A binder to this site on ATP:cob(I)alamin adenosyltransferase from Pseudomonadota faces a mixed surface. Helices and strands present largely nonpolar side chains, while charged residues and backbone groups nearby need new partners if they lose contact with water. The binder here is a 116-residue nanobody, numbered sequentially rather than by an antibody scheme.

Target sequence: MHIDTRQFPLVWMSASGASNWESEFNKLLLQGERFVLLTREIPARDKESDNASRKQLALWLKVNRDQLKHVCAGSIVVVGSQAIALPLQAVLGPLSKAFGYPIRAVAERHLDAEISSLLKRRLD

Starting binder: QLQLVESGGGLVQAGGSLRLSCTASGSSNIMGWFRQGPGKEREFVAVIIVSTGRIYYVDSVKGRFTISRDNAKNTLYLQMNSLKSEDTAVYYCAAIRVDILTTIFWGKGTRVTVSS

All structures and outcomes below are model predictions, and none has been checked by experiment. Each round applies one or more swaps to the template, the best design so far. Swapped residues always belong to the binder.

## Round 1: I96→M

In the starting template, I96 rests against target L88. Variant I96→M is predicted to behave much like the template and is not retained. Methionine reaches target L92 as well as L88, but the added contact brings no clear benefit.

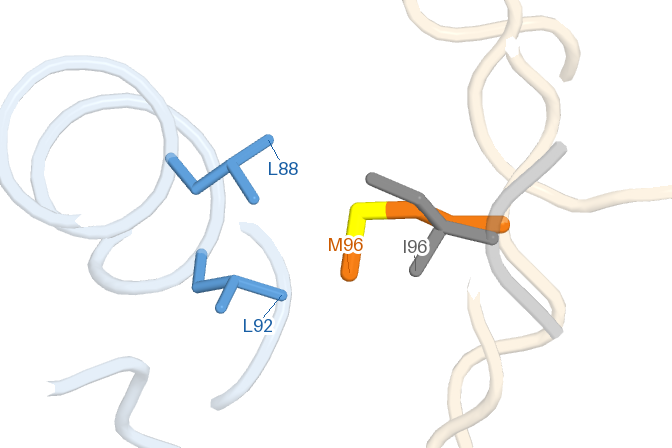
The I96→M swap, with the old side chain in gray, the new one in orange and target L88 and L92 in blue. Dashes in these pictures mark polar contacts in a single prediction; only those that persist from model to model count as bonds in the text.

## Round 2: I100→V and L101→F

Binder I100 sits among target F25, L57, W60, L61 and L68, with a backbone hydrogen bond to target Y101, while binder L101 touches target M13. Together, I100→V and L101→F stabilize the modelled complex, and this variant becomes the template. Valine gives up only target L68, and phenylalanine adds target M1, T39 and L57. The ring's wider coverage is a plausible cause, although the two swaps are not separated.

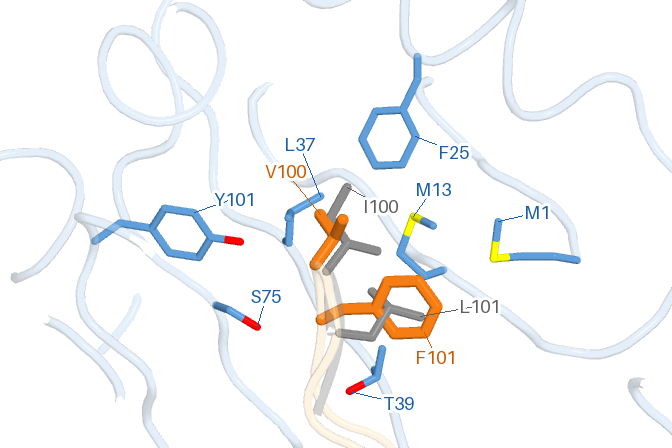
The I100→V and L101→F swaps with target M1, M13, F25, L37, T39, S75 and Y101.

## Round 3: T102→L

Binder T102 contacts target V77 and forms a backbone hydrogen bond to target T39. Bearing T102→L, the binder is predicted to bind less strongly, so the template stands. Leucine reaches target L92, but the hydrogen bond disappears and binder I104 loses contact with target V77. Its shape may disturb the way the backbone lies against the target strands.

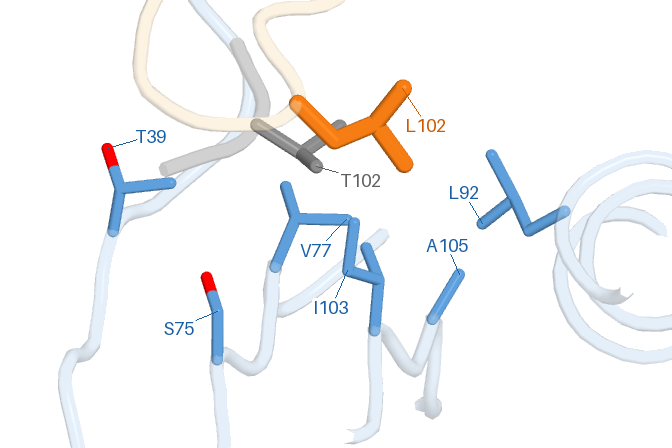
The T102→L swap with target T39, S75, V77, L92, I103 and A105.

## Round 4: T102→I

The same threonine, bonded to target T39 and touching V77, now becomes isoleucine. Variant T102→I is computed to be roughly equivalent to the template, which is kept. The backbone bond survives and target I103 comes into contact, though some interactions elsewhere lapse. Isoleucine shares threonine's β-branching and leucine does not, suggesting that shape matters more here than the hydroxyl.

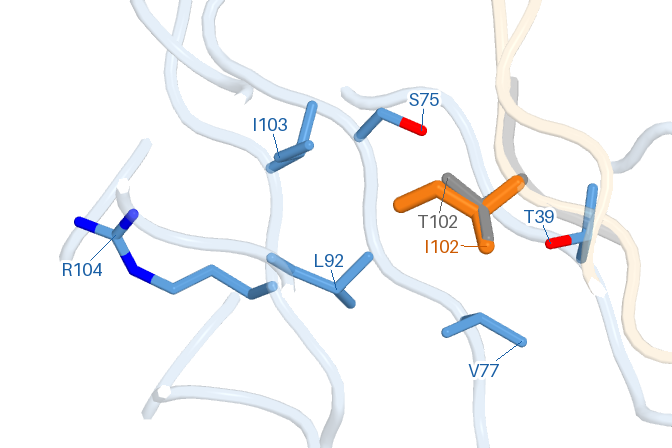
The T102→I swap with target T39, S75, V77, L92, I103 and R104.

## Round 5: N29→D and F101→L

Binder N29 has no lasting contact with the target, whereas F101 lies against target M1, M13, T39 and L57. The predicted outcome of N29→D with F101→L is a less stable complex, and the pair is dropped. Leucine keeps only target M13, and aspartate finds no steady partner. Lost aromatic packing is the likelier cause, but the new charge may contribute.

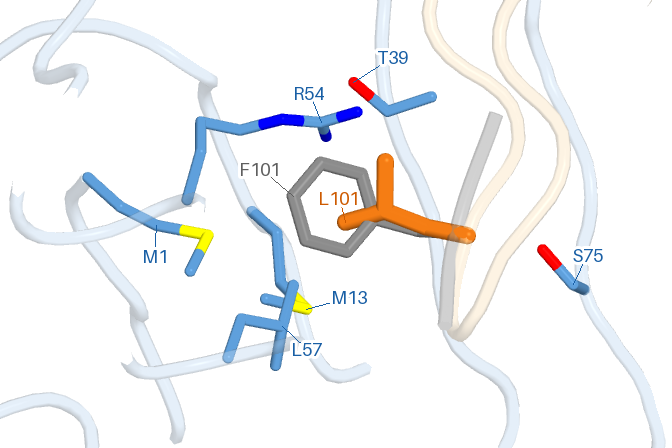
The F101→L swap with target M1, M13, T39, R54, L57 and S75.

## Round 6: F101→K and F105→L

Two binder rings are replaced: F101, on the patch around target M13, and F105, against target I42. With F101→K and F105→L, the binder is expected to bind far less strongly, and neither is kept. Lysine still meets target M1, M13 and T39 but loses L57, while leucine stays on target I42. Placing a charge in nonpolar surroundings is probably costly, though each swap's share is unresolved.

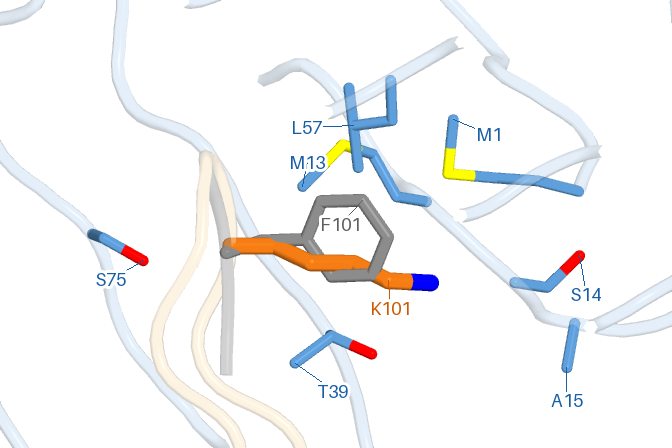
The F101→K swap with nearby target residues, including M1, M13, T39 and L57.

## Round 7: R54→K

Binder R54 makes no persistent contact with the target. Variant R54→K behaves about like the template in the model and is not adopted. Lysine also lacks a steady partner, so a swap that preserves charge here presumably has little to alter.

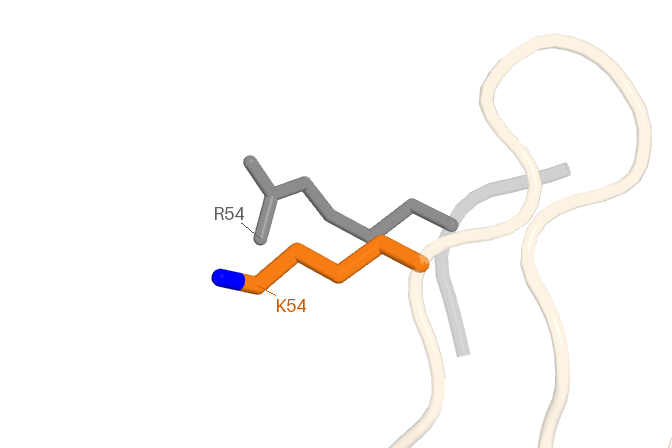
The binder's R54→K swap, with no target residue near enough to be drawn.

## Round 8: F105→Y

Binder F105 leans on target I42. The F105→Y swap leaves the predicted stability essentially unchanged, and phenylalanine stays. Tyrosine makes the same contact, and its hydroxyl appears to be tolerated without adding anything.

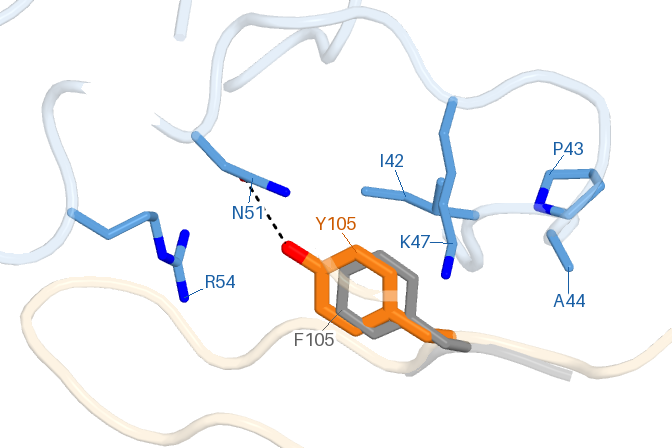
The F105→Y swap with target I42, P43, A44, K47, N51 and R54.

## Round 9: F101→D

Binder F101, which covers target M1, M13, T39 and L57, is now changed alone. Carrying F101→D, the binder has weaker predicted binding, and the swap is discarded. The nanobody adopts a different pose, with aspartate touching target I42 and forming a salt bridge to target R54. That ion pair apparently cannot make up for burial of the ring.

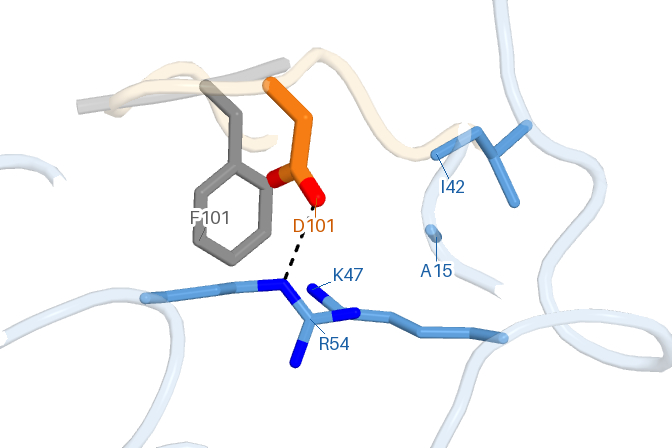
The F101→D swap with target A15, I42, K47 and R54, the old binder overlaid on the new pose.

## Round 10: Y56→L

Binder Y56 contacts target V91. Variant Y56→L is predicted to bind about as well as the template, which remains in place. Leucine only grazes target P87 and A90. The tyrosine contact seems dispensable, perhaps because other binder residues also cover target V91.

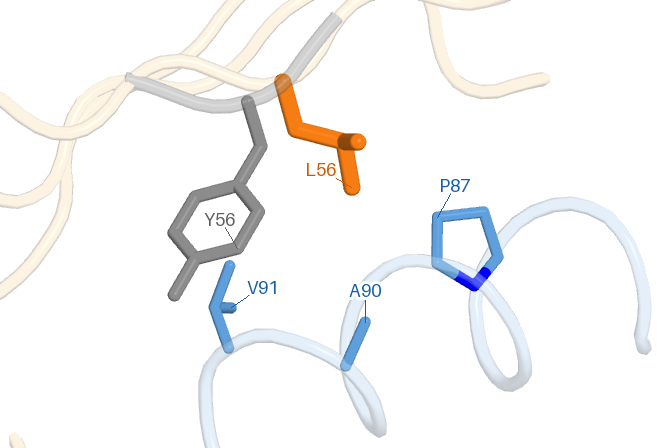
The Y56→L swap with target P87, A90 and V91.

## Round 11: V100→F

Binder V100 occupies the pocket lined by target F25, L57, W60 and L61. The computed outcome of V100→F is a complex of similar stability, so valine stays. The ring adds target M13, L37 and L68, and the backbone bond to target Y101 persists. Contacts with target L88 and S81 are lost elsewhere. The pocket appears to accept extra bulk without rewarding it.

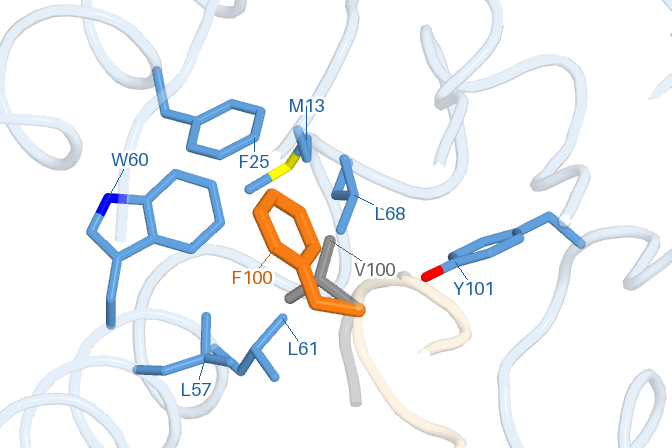
The V100→F swap with target M13, F25, L57, W60, L61, L68 and Y101.

## Round 12: V100→T

The same valine, seated in its pocket with a backbone bond to target Y101, gives way to a polar residue of similar shape. Bearing V100→T, the binder has about the same predicted affinity, and the template is kept. The pose shifts, the bond is lost, and threonine touches only target L57 and L61. New contacts elsewhere, with target A83, P87 and L88, may compensate, though others vanish.

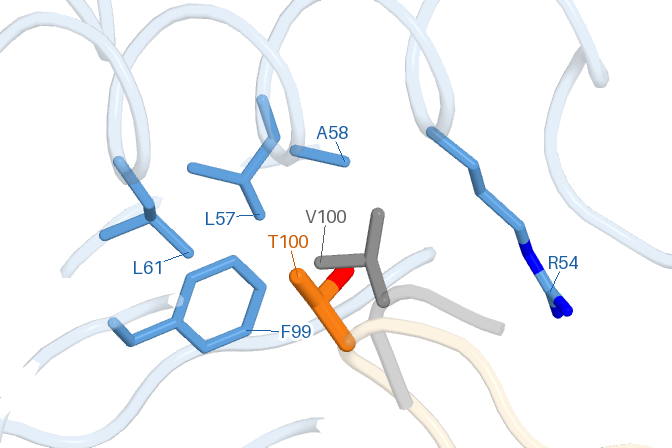
The V100→T swap with target R54, L57, A58, L61 and F99, the old binder overlaid on the new pose.

## Round 13: I49→L and T103→Q

Binder I49 touches target V91, and binder T103 touches target I42. The variant with I49→L and T103→Q is modelled as comparable to the template and is not carried forward. Both contacts persist, and glutamine also reaches target M13. The positions seem tolerant, unless opposing effects cancel.

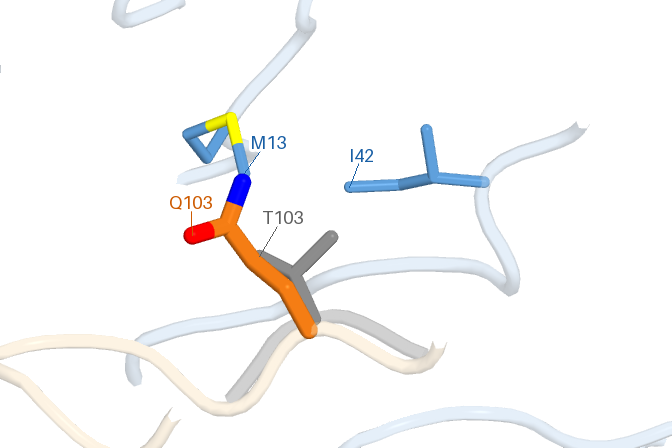
The T103→Q swap with target M13 and I42.

## Round 14: M31→L

Binder M31 does not consistently touch the target. The M31→L swap is predicted to stabilize the complex and enters the template. Leucine has no steady target partner either, and some interactions elsewhere lapse, so the contacts do not explain the gain. An indirect effect on the nanobody's own packing is possible.

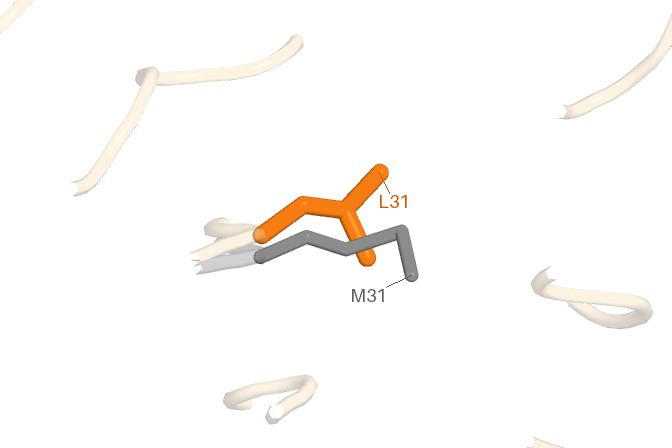
The M31→L swap, with no target residue near enough to be drawn.

## Round 15: V100→P

In this template, V100 meets target F25, L57, L61 and L68, and its backbone bonds to target Y101. With V100→P, the binder is expected to bind more strongly, and the variant becomes the template. Proline trades target L68 for L37 and adds a backbone hydrogen bond to target S75. Next door, binder F101 gains target I3 and V11 while leaving T39 and L57. Proline's restricted backbone may hold the loop in a shape that suits both residues.

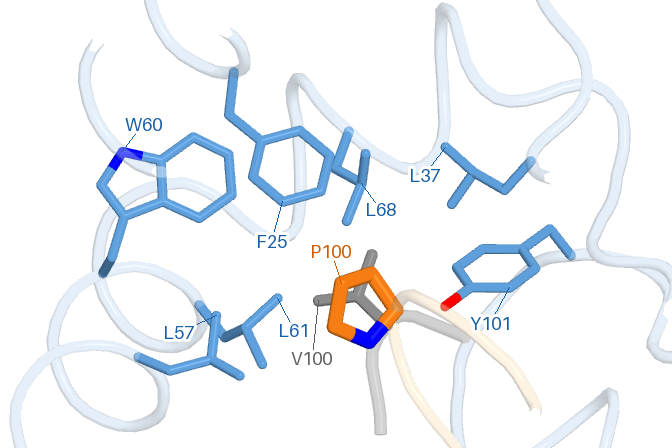
The V100→P swap with target F25, L37, L57, W60, L61, L68 and Y101.

## Round 16: I30→L and F101→L

Binder I30 touches target V91 and L95, while binder F101 is now surrounded by target M1, I3, V11, W12, M13, F25, L37 and L38. The variant with I30→L and F101→L is predicted to be a severely compromised binder and is rejected. Binder L30 keeps only target V91, and L101 reaches just target M1, M13 and T39. As in round 5, leucine probably cannot fill the ring's space, but the accompanying swap again prevents a firm assignment.

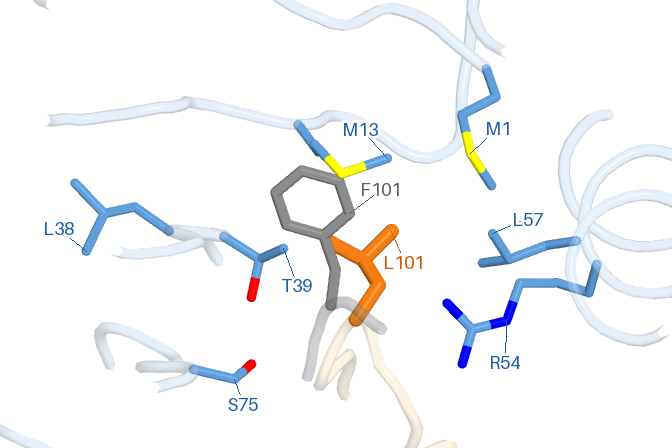
The F101→L swap with target M1, M13, L38, T39, R54, L57 and S75.

## Round 17: P100→I and T102→L

Binder P100 sits in its pocket with backbone bonds to target S75 and Y101. Binder T102 bonds to target T39 and S75 and touches V77 and I103. Combining P100→I with T102→L greatly destabilizes the modelled complex, and the template stands. The pose shifts and these hydrogen bonds all disappear. Isoleucine now meets target M13, L57, L61 and F99, and the leucine backbone pairs with target I42, suggesting that the loop has slipped from its seat.

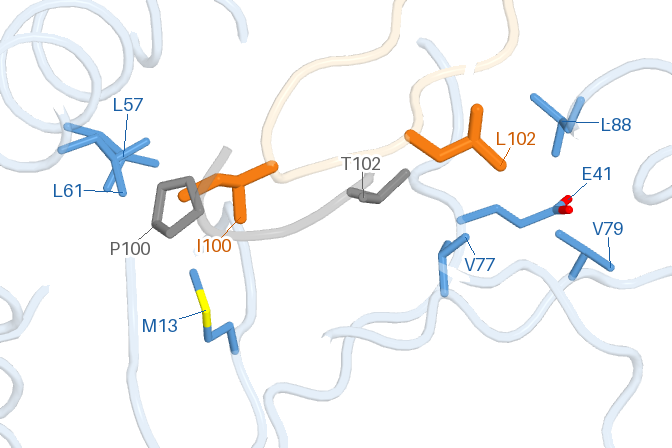
The P100→I and T102→L swaps with target M13, E41, L57, L61, V77, V79 and L88.

## Round 18: P100→I

Binder P100, against target F25, L37, L57 and L61, is now replaced alone. Bearing P100→I, the binder is predicted to bind less strongly, so proline stays. Isoleucine keeps those neighbours and adds target L68, but the backbone bond to target S75 is lost, and binder F101 leaves target I3, V11 and W12. This points to loop geometry as proline's contribution. The decline is smaller than in round 17, implying that T102→L adds to the damage there.

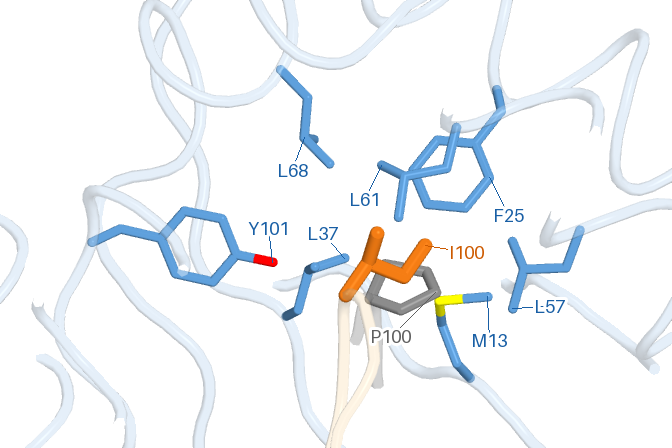
The P100→I swap with target M13, F25, L37, L57, L61, L68 and Y101.

## Round 19: D99→G

Binder D99 only brushes target L61. Variant D99→G is computed to be on a par with the template and is not adopted. Glycine makes marginal contact with target S75, F99, Y101 and I103. Gains elsewhere at target L92 and L95 may offset binder P100's loss of target F25 and of its bond to target Y101.

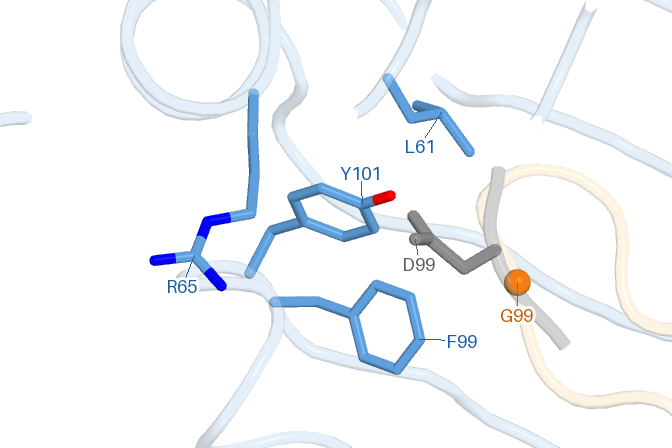
The D99→G swap with target L61, R65, F99 and Y101.

## The resulting design

The best design overall is the template from round 15. It carries M31→L, I100→P and L101→F relative to the start, and is predicted to be a far better binder.

Final binder: QLQLVESGGGLVQAGGSLRLSCTASGSSNILGWFRQGPGKEREFVAVIIVSTGRIYYVDSVKGRFTISRDNAKNTLYLQMNSLKSEDTAVYYCAAIRVDPFTTIFWGKGTRVTVSS

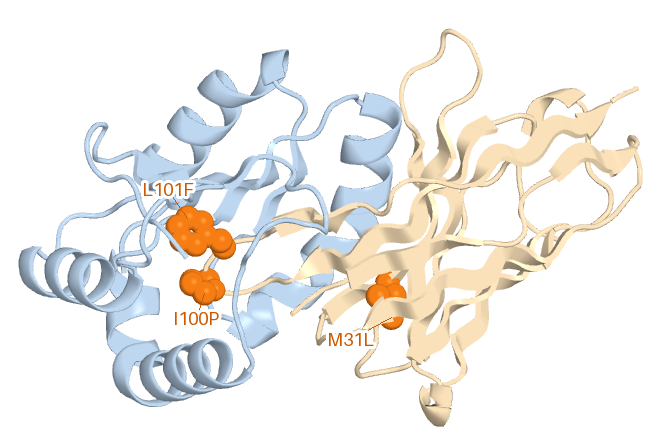
The whole final complex, with the target in pale blue, the binder in pale orange and the side chains that differ from the start as orange spheres.

The predictions favor an interface built on binder residues 100 to 102. Position 100 does best with proline, which appears to combine pocket contact with backbone bonds to target S75 and Y101; extra bulk alone brings no clear gain. Position 101 favors phenylalanine in the nonpolar patch around target M13, and every variant that replaces it fares worse, although only aspartate is tested alone. Position 102 suits a β-branched residue that preserves the backbone bond to target T39. Leucine is preferred to methionine at binder position 31, probably for indirect reasons.

Around this core, binder I104 and W106 pair with the target backbone at I42, and nonpolar binder residues such as I30, F34 and F44 cover the target helix from I84 to L95. Binder positions 56, 96, 99 and 105 each tolerate the single swap tried. The changes that the predictions argue against are a charged or smaller side chain at 101, leucine at 102, and trading the proline at 100 for more side-chain contact at the expense of backbone hydrogen bonds.